Client: The target is cerato-platanin from Boletales: MKFTTVFVALATFSLHAFALNGPVEVTYNTIYDNPDTPLSATACSNGDNGLQTKGFQTLGDLPTFPFVGGIPGLTWNSPYCGSCWQLSYTSGTTTNTVYVTAVDGAWSFNLSQEAMDTLTGGLAVEKGTVTAVATQVDPSVCGM

The starting antibody Fv is: VH: EVQLVQSGPELKKPGASVKVSCKASGYTFTFGTINWVRQAPGQGLEWMGWILVGIGKPTYADDFKGRFVFSLDTSVSTAYLQISSLKAEDTAVYYCERGRYFENWGQGTLVTVSS VL: DIQVTQSPSSLSASVGDRVTITCITSTDVIGSRNWYQQKPGKVPKLLISGITRLQPGVPSRFSGSGSGTDFTLTISSLQPEDVATYYCLQTFAGIATFGQGTKVEIK

Predicted complex (target, then binder):
């Protein structure tokens, strides 16, 4: 008779933002530059974790607008709705750091063009895609 | 075309109250923000805070926590700045502003506080 | 709150001169970093948003640059119509701070 001892369950699924923390692709979409873009058109619309449920209606209502965007793995009603992300981009000896509020799902950190230009020193259109370092921070840093 | 039209100049004595109005047109006044900015005579611009139109939530700069109150009446597309217990140093032009980059300004309202 | 120090407080230059105005923030955290022009008796006008983005209808002699805690407005060739007071703005997380202003005159 084989007796398998149950370990005290330490298998918490770390939903690692680790796939998000560290080197990430950054892209842009000008839909996130529009203050009138409705949150109903994003993955962070309704639901208990949605941003409409918290009283926001458009991107322009968010404290960090236009520093907003989509992030990988965020789906409808994700607990990542309204999360705050530090992005750091280094070119040569210059490092720029921005904070963005997650409002949508995307394949990359898909930002407003202004946020990506600020991150890259004006290279959003020229590059189309860059690699930056992402770190999730407390939502209060984005005024959430 | 976005327009913000403010109420006319006010002359007040110390200790009185004033309510400045800012009527919006040319966009849907159900979401977005209204900022309030002060400019004392011969001085620079000071951000006083903002109000989220969709939920009516104000945020005040540290120097403007207290006697300054932002409010809305969305039925008439109007934001308000109320200043209580007026002091001589409250003499200024008060601007309302709407836009993601402070790009749509009201014409300003001069409030003069003198004995 | 974020502190912003704008310099110089005033300057006087000749037509055609290159003019530079600098703002230094208390933080390298970046929100919007904008530049405004205000002529006497007028409301402020946005010139540049997001450090470098020139607004429509603004002459190309205006440009912005910056990184870290510093950002700069440059007028490559000062014109008579550029006589105004210029303000920088730093925003972060729903908090905004104007610089103190720079009065630009023609000598």
């Amino acid at each position: 008779m084989k007796f398998t001892t149950v370990f005290v369950a330490l298998a918490t699924f770390s939903l690692h933002a680790f796939a998000l923390n560290g080197p990430v692709e950054v892209t842009y979409n000008t839909i996130y530059d529009n203050p009138d873009t409705p949150l109903s058109a994003t993955a962070c619309s309704n639901g208990d974790n949605g941003l409409q449920t918290k009283g926001f209606q458009t991107l322009g209502d968010l404290p960090t607008f236009p520093f907003v965007g989509g992030i990988p793995g965020l789906t409808w009603n994700s607990p990542y709705c309204g999360s705050c992300w530090q992005l750091s981009y280094t070119s040569g000896t210059t490092t720029n750091t921005v904070y963005v509020t997650a409002v949508d799902g995307a394949w990359s950190f898909n930002l407003s063009q202004e946020a990506m230009d600020t991150l890259t020193g004006g290279l959003a259109v020229e590059k189309g895609t860059v690699t930056a370092v992402a770190t999730q921070v407390d939502p209060s840093v984005c005024g959430m | 075309e976005v327009q913000l039209v403010q109420s006319g100049p006010e002359l007040k004595k110390p200790g009185a109250s004033v309510k400045v109005s800012c009527k919006a047109s040319g966009y849907t006044f159900t979401f977005g923000t209204i900022n309030w900015v002060r400019q004392a005579p011969g001085q620079g611009l000071e951000w006083m805070g903002w109000i989220l139109v969709g939920i009516g939530k104000p945020t005040y700069a540290d120097d403007f926590k207290g006697r300054f109150v932002f409010s809305l009446d969305t039925s008439v597309s109007t934001a308000y700045l109320q200043i209580s217990s007026l002091k001589a140093e409250d003499t200024a032009v008060y601007y309302c502003e709407r836009g993601r980059y402070f790009e749509n300004w009201g014409q300003g309202t001069l409030v003069t506080v003198s004995s | 709150d974020i502190q912003v120090t704008q310099s110089p407080s005033s300057l006087s230059a000749s037509v055609g001169d290159r003019v530079t105005i600098t703002c230094i923030t208390s933080t390298d955290v970046i929100g919007s970093r904008n530049w405004y022009q205000q002529k006497p008796g007028k409301v402020p006008k946005l010139l540049i948003s997001g450090i470098t983005r020139l607004q429509p209808g603004v002459p190309s002699r205006f440009s912005g640059s910056g990184s870290g805690t510093d950002f700069t407005l440059t007028i490559s060739s000062l014109q008579p119509e550029d006589v105004a007071t210029y303000y920088c703005l730093q925003t972060f997380a729903g908090i905004a701070t104007f610089g103190q202003g720079t009065k630009v005159e023609i000598k």

Consultant: All the structures and binding outcomes we discuss are computed predictions, not measurements.

Client: Numbering sequentially along each chain, what happens with lysine in place of VH Gly54?

Consultant: It is predicted to be harmful, so the starting design remains the baseline. This CDR-H2 glycine only grazes the target's Gln57. The lysine design cannot be placed reliably on the target, leaving the cause uncertain.

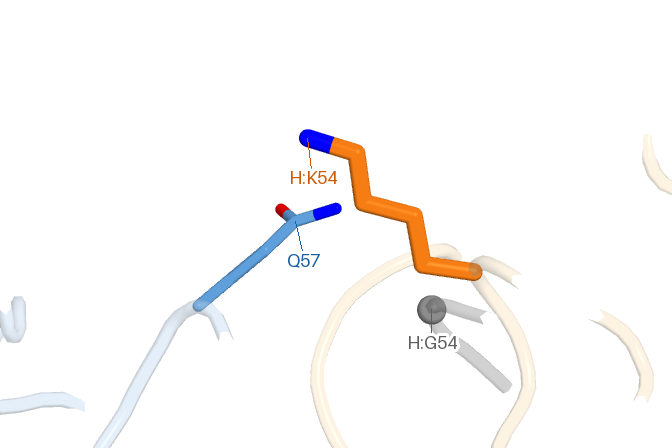
Lysine (orange) in place of VH Gly54 (gray), overlaid on the earlier pose beside target Gln57 (blue). Here and below, any dashes link polar atoms that lie close in one sampled model; the description keeps to bonds found in a majority of the models.

Client: What about arginine in place of both VH Ile55 and VH Tyr101?

Consultant: The pair comes out ahead in the prediction and becomes the baseline. In CDR-H2, Arg55 rests against target Gly55, as isoleucine does. In CDR-H3, tyrosine's packing on target Pro66 and hydrogen bond to Glu114 give way to a salt bridge with that glutamate. Charge pairing plausibly contributes, though this design cannot separate the mutations.

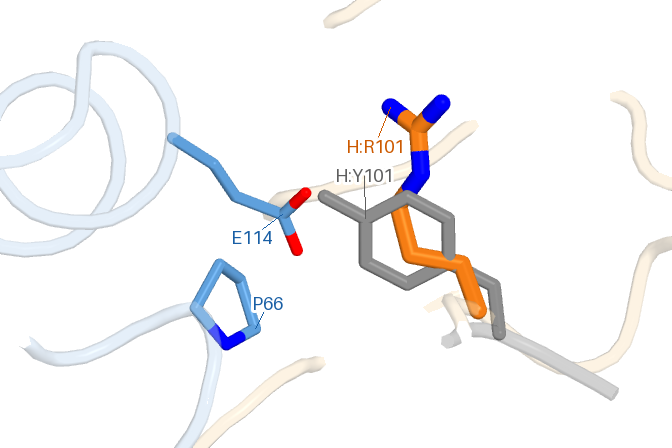
Arginine in place of VH Tyr101, with target Pro66 and Glu114.

Client: And methionine in place of VH Leu52, with isoleucine in place of VL Thr52?

Consultant: The calculation strongly favors this design, and both mutations carry forward. Flexible methionine keeps leucine's contact with target Phe56 and also reaches Asp61. In CDR-L2, isoleucine settles against target Gly122, which threonine only brushes. VH Arg100 also gains a hydrogen bond to the target's Gly60 backbone. A closer fit at either site could explain the gain.

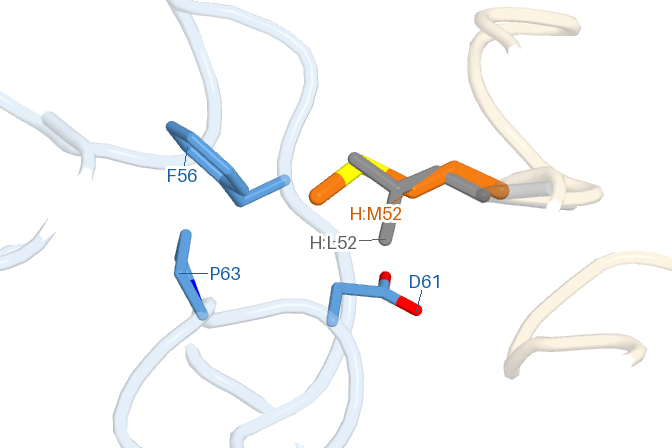
Methionine in place of VH Leu52, with target Phe56, Asp61 and Pro63.

Client: How about tryptophan in place of VL Ile30 and phenylalanine in place of VL Ala93?

Consultant: Together they are expected to hurt badly, and neither is kept. In CDR-L1, tryptophan still meets target Asn96 and Thr118 but loses isoleucine's backbone hydrogen bond with Thr97. In CDR-L3, phenylalanine adds target Thr64 and Val141 to alanine's Cys142 contact, while neighboring VL Phe92 leaves target Tyr99. The added bulk may displace these loops.

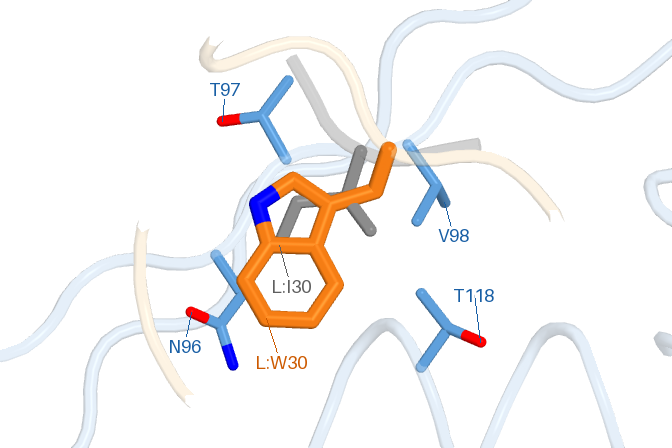
Tryptophan in place of VL Ile30, with target Asn96, Thr97, Val98 and Thr118.

Client: What of serine in place of VH Thr33, plus aspartate in place of VL Ser49?

Consultant: This design falls behind in the prediction and is dropped. Serine loses threonine's faint contact with target Gly60. VL Ser49, in the framework, has no stable partner, but aspartate there puts negative charge near target Glu114. VH Arg101 loses its bridge to Glu114 and VH Phe31 leaves target Asp36, although VH Arg55 gains target Phe56. Repulsion is a plausible contributor.

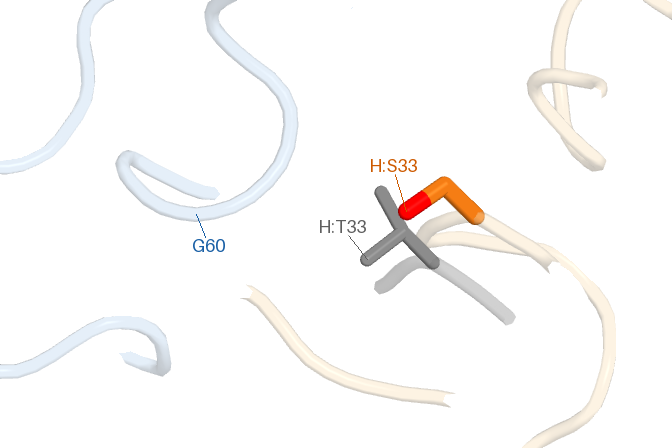
Serine in place of VH Thr33, with target Gly60.

Client: What does isoleucine in place of VH Arg55 do?

Consultant: That reversal is disfavored by the calculation, so arginine stays. Contact with target Gly55 becomes marginal. Elsewhere, some packing is gained, but VH Phe31 leaves target Asp36 and VH Arg100 loses its hydrogen bond to the target's Pro63 backbone. Arg55 thus appears useful in itself, perhaps through its longer reach.

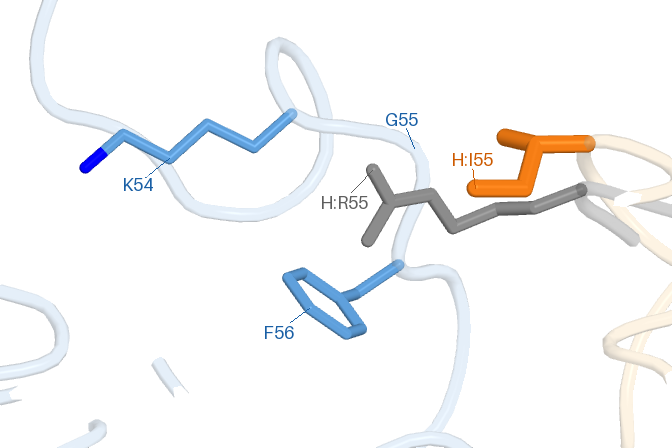
Isoleucine in place of VH Arg55, with target Lys54, Gly55 and Phe56.

Client: And histidine in place of VH Arg98?

Consultant: It is expected to hurt, and the baseline stands. This CDR-H3 arginine forms a salt bridge with target Asp36, whereas histidine finds no lasting contact. Shorter and mostly uncharged, it probably cannot pair with that acid.

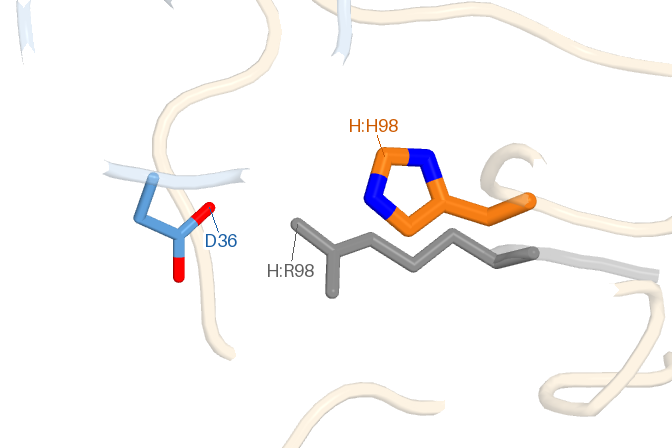
Histidine in place of VH Arg98, with target Asp36.

Client: Suppose we have lysine in place of VH Arg101 and asparagine in place of VL Val29?

Consultant: The combination is predicted to be very harmful and is set aside. Arginine bridges target Asp33 and Glu114, while lysine hardly reaches Glu114. Asparagine preserves valine's contact with target Tyr99, though VL Ile30 loses target Asn96. Arginine's broad, forked tip may matter beyond its charge, but either mutation could contribute.

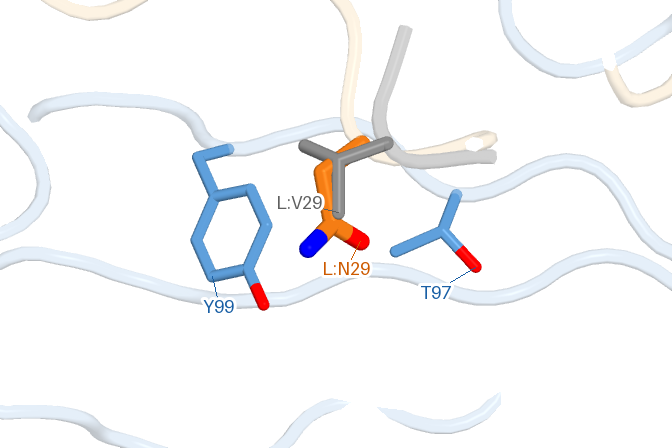
Asparagine in place of VL Val29, with target Thr97 and Tyr99.

Client: How does serine in place of VH Phe31 fare?

Consultant: It is predicted to be helpful and joins the baseline. In CDR-H1, phenylalanine lies against target Asp36 and Thr58, while serine meets Gln57 instead. A small polar side chain may suit this polar patch better than a hydrophobic ring.

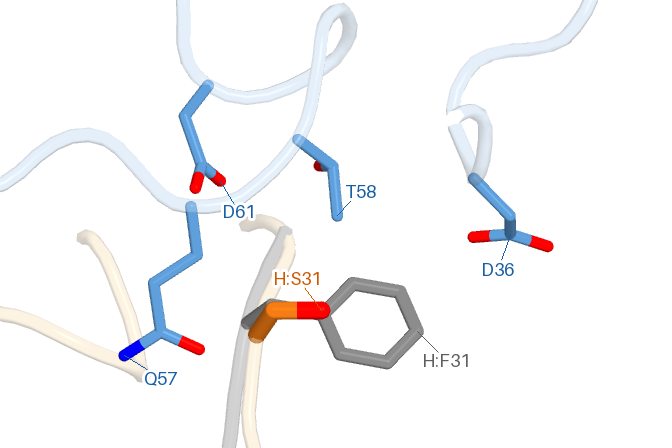
Serine in place of VH Phe31, with target Asp36, Gln57, Thr58 and Asp61.

Client: And serine in place of VL Val29?

Consultant: It is predicted to be harmless but no improvement, so valine stays. Both residues lean on target Tyr99, suggesting that this contact does not require a hydrophobic side chain. VH Arg101 picks up a salt bridge with target Asp33, without evident benefit.

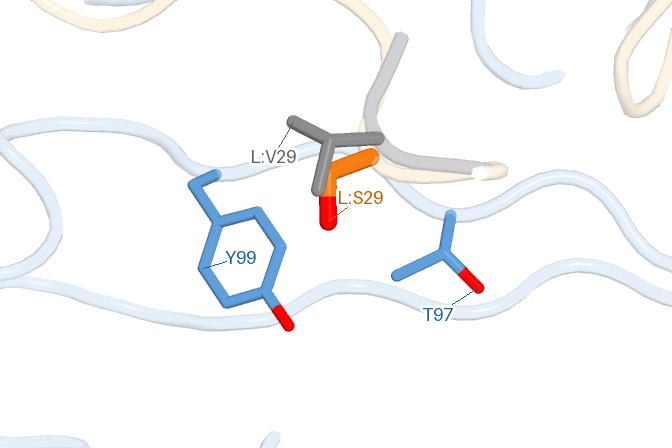
Serine in place of VL Val29, with target Thr97 and Tyr99.

Client: What about phenylalanine in place of VH Arg101?

Consultant: The calculation heavily disfavors it, and arginine is retained. The salt bridge to target Glu114 and a hydrogen bond to the target's Asp33 backbone are traded for packing on Pro35. A nonpolar ring apparently cannot make up for those polar links.

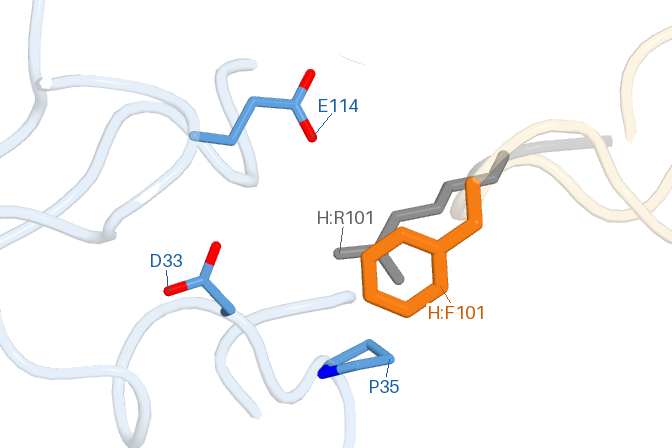
Phenylalanine in place of VH Arg101, with target Asp33, Pro35 and Glu114.

Client: What follows from asparagine in place of both VL Arg33 and VL Phe92?

Consultant: The design comes out about level in the prediction, leaving the baseline unchanged. Arginine's glancing contact with target Glu114 disappears, and VL positions 92 and 29 both let go of target Tyr99. Meanwhile, VH Arg100 rearranges its contacts and VH Arg101 gains a bridge to target Asp33. Either the Tyr99 packing is dispensable or these shifts compensate.

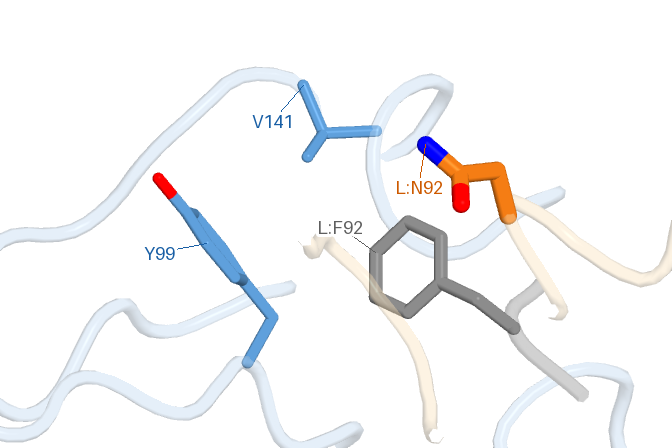
Asparagine in place of VL Phe92, with target Tyr99 and Val141.

Client: And threonine in place of VL Ile52, with proline in place of VL Ala93?

Consultant: This pair comes out far behind in the prediction and is not adopted. Threonine gives up isoleucine's packing on target Asp117 and only skims Gly122. Proline firms up alanine's light contacts with target Thr64, Val141 and Cys142. However, VL Gly94 loses its backbone hydrogen bond with target Pro63, and VH Arg100 its bond to the target's Leu62 backbone. Lost packing, proline's rigidity or both may be responsible.

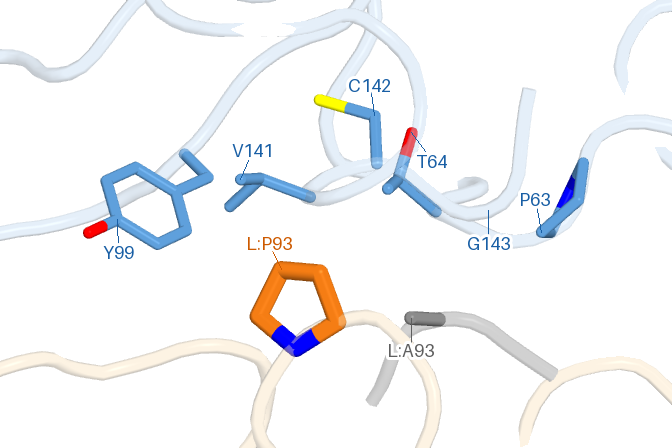
Proline in place of VL Ala93, with target Pro63, Thr64, Val141 and Cys142.

Client: How about aspartate in place of VH Thr33?

Consultant: It is expected to hurt, so threonine remains. Both side chains scarcely meet target Gly60, but with aspartate, VH Arg100 loses its packing and hydrogen bond there. The effect looks indirect, with the new charge possibly drawing that arginine away.

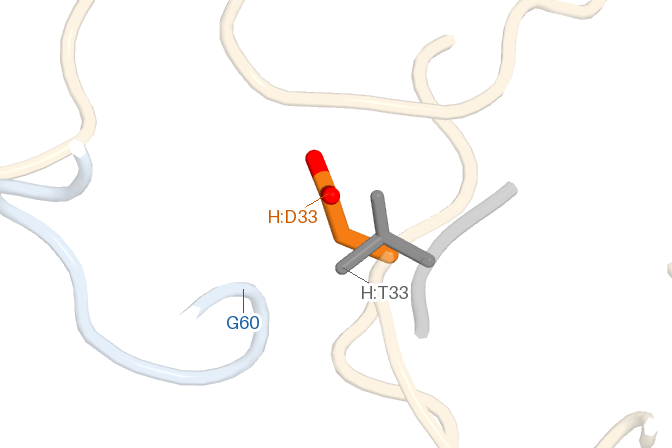
Aspartate in place of VH Thr33, with target Gly60.

Client: What happens with tryptophan in place of VH Arg100 and lysine in place of VL Ile52?

Consultant: They are strongly disfavored by the calculation, and both are discarded. Arginine donates hydrogen bonds to the target backbone at Gly60, Leu62 and Pro63 and lies against Gly60 and Phe65. Tryptophan merely grazes Phe65. Lysine keeps target Gly122 but loses Asp117, and VL Gly94 loses its bond with target Pro63. Losing those hydrogen bonds probably matters, though lysine's share is unknown.

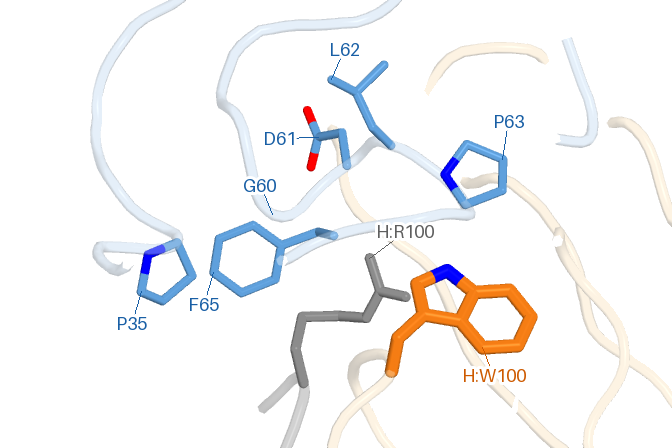
Tryptophan in place of VH Arg100, with target Gly60, Leu62, Pro63 and Phe65.

Client: And phenylalanine in place of VL Ile52?

Consultant: It is expected to help and enters the baseline. The ring keeps isoleucine's contacts with target Asp117 and Gly122 and adds Gly121, although VL Ile51 leaves target Thr118. Glycines expose their backbone, which likely gives a flat ring a good resting surface.

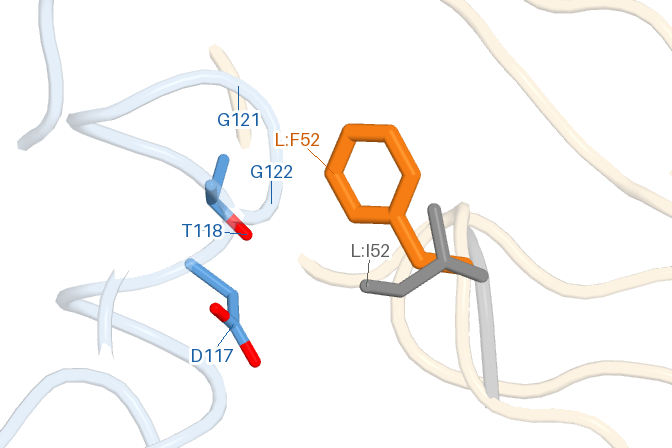
Phenylalanine in place of VL Ile52, with target Asp117, Thr118, Gly121 and Gly122.

Client: Which design is best overall?

Consultant: That one, which comes out far ahead of the start in the prediction, with a confidently modelled interface. Its new residues are VH Ser31, Met52, Arg55 and Arg101, and VL Phe52.

Its sequence is: VH: EVQLVQSGPELKKPGASVKVSCKASGYTFTSGTINWVRQAPGQGLEWMGWIMVGRGKPTYADDFKGRFVFSLDTSVSTAYLQISSLKAEDTAVYYCERGRRFENWGQGTLVTVSS VL: DIQVTQSPSSLSASVGDRVTITCITSTDVIGSRNWYQQKPGKVPKLLISGIFRLQPGVPSRFSGSGSGTDFTLTISSLQPEDVATYYCLQTFAGIATFGQGTKVEIK

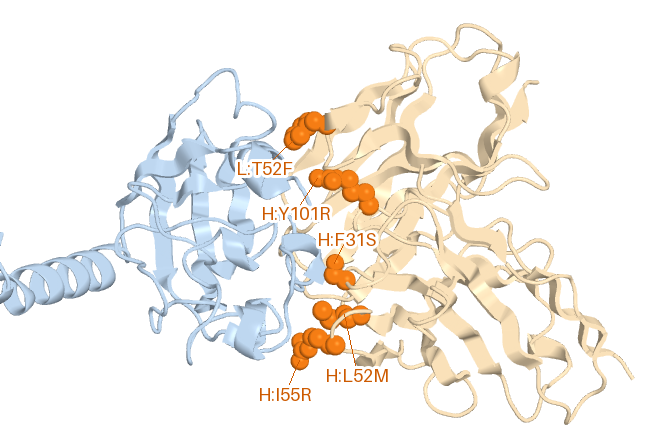
The final complex, with the target pale blue, the binder pale orange and side chains differing from the start as orange spheres.

Client: So what does this target want from a binder?

Consultant: The predictions favor arginines in CDR-H3: VH Arg98 for target Asp36, VH Arg101 for target Glu114 and, less certainly, VH Arg100 for the target backbone from Gly60 to Pro63. They also favor a long arginine at VH 55 beside target Gly55 and Phe56, a small polar residue at VH 31 near target Gln57, and an aromatic ring at VL 52 over target Gly121 and Gly122. VH Met52 fits against target Phe56, though its own contribution is not isolated. VL 29 and 92, facing target Tyr99, appear more tolerant.

The predictions disfavor replacing those arginines, or putting lysine at VH 54 or aspartate at VH 33. Paired mutations also suggest avoiding negative charge near target Glu114, bulky rings at VL 30 and 93 together, and changes that break the backbone hydrogen bond between VL Gly94 and target Pro63.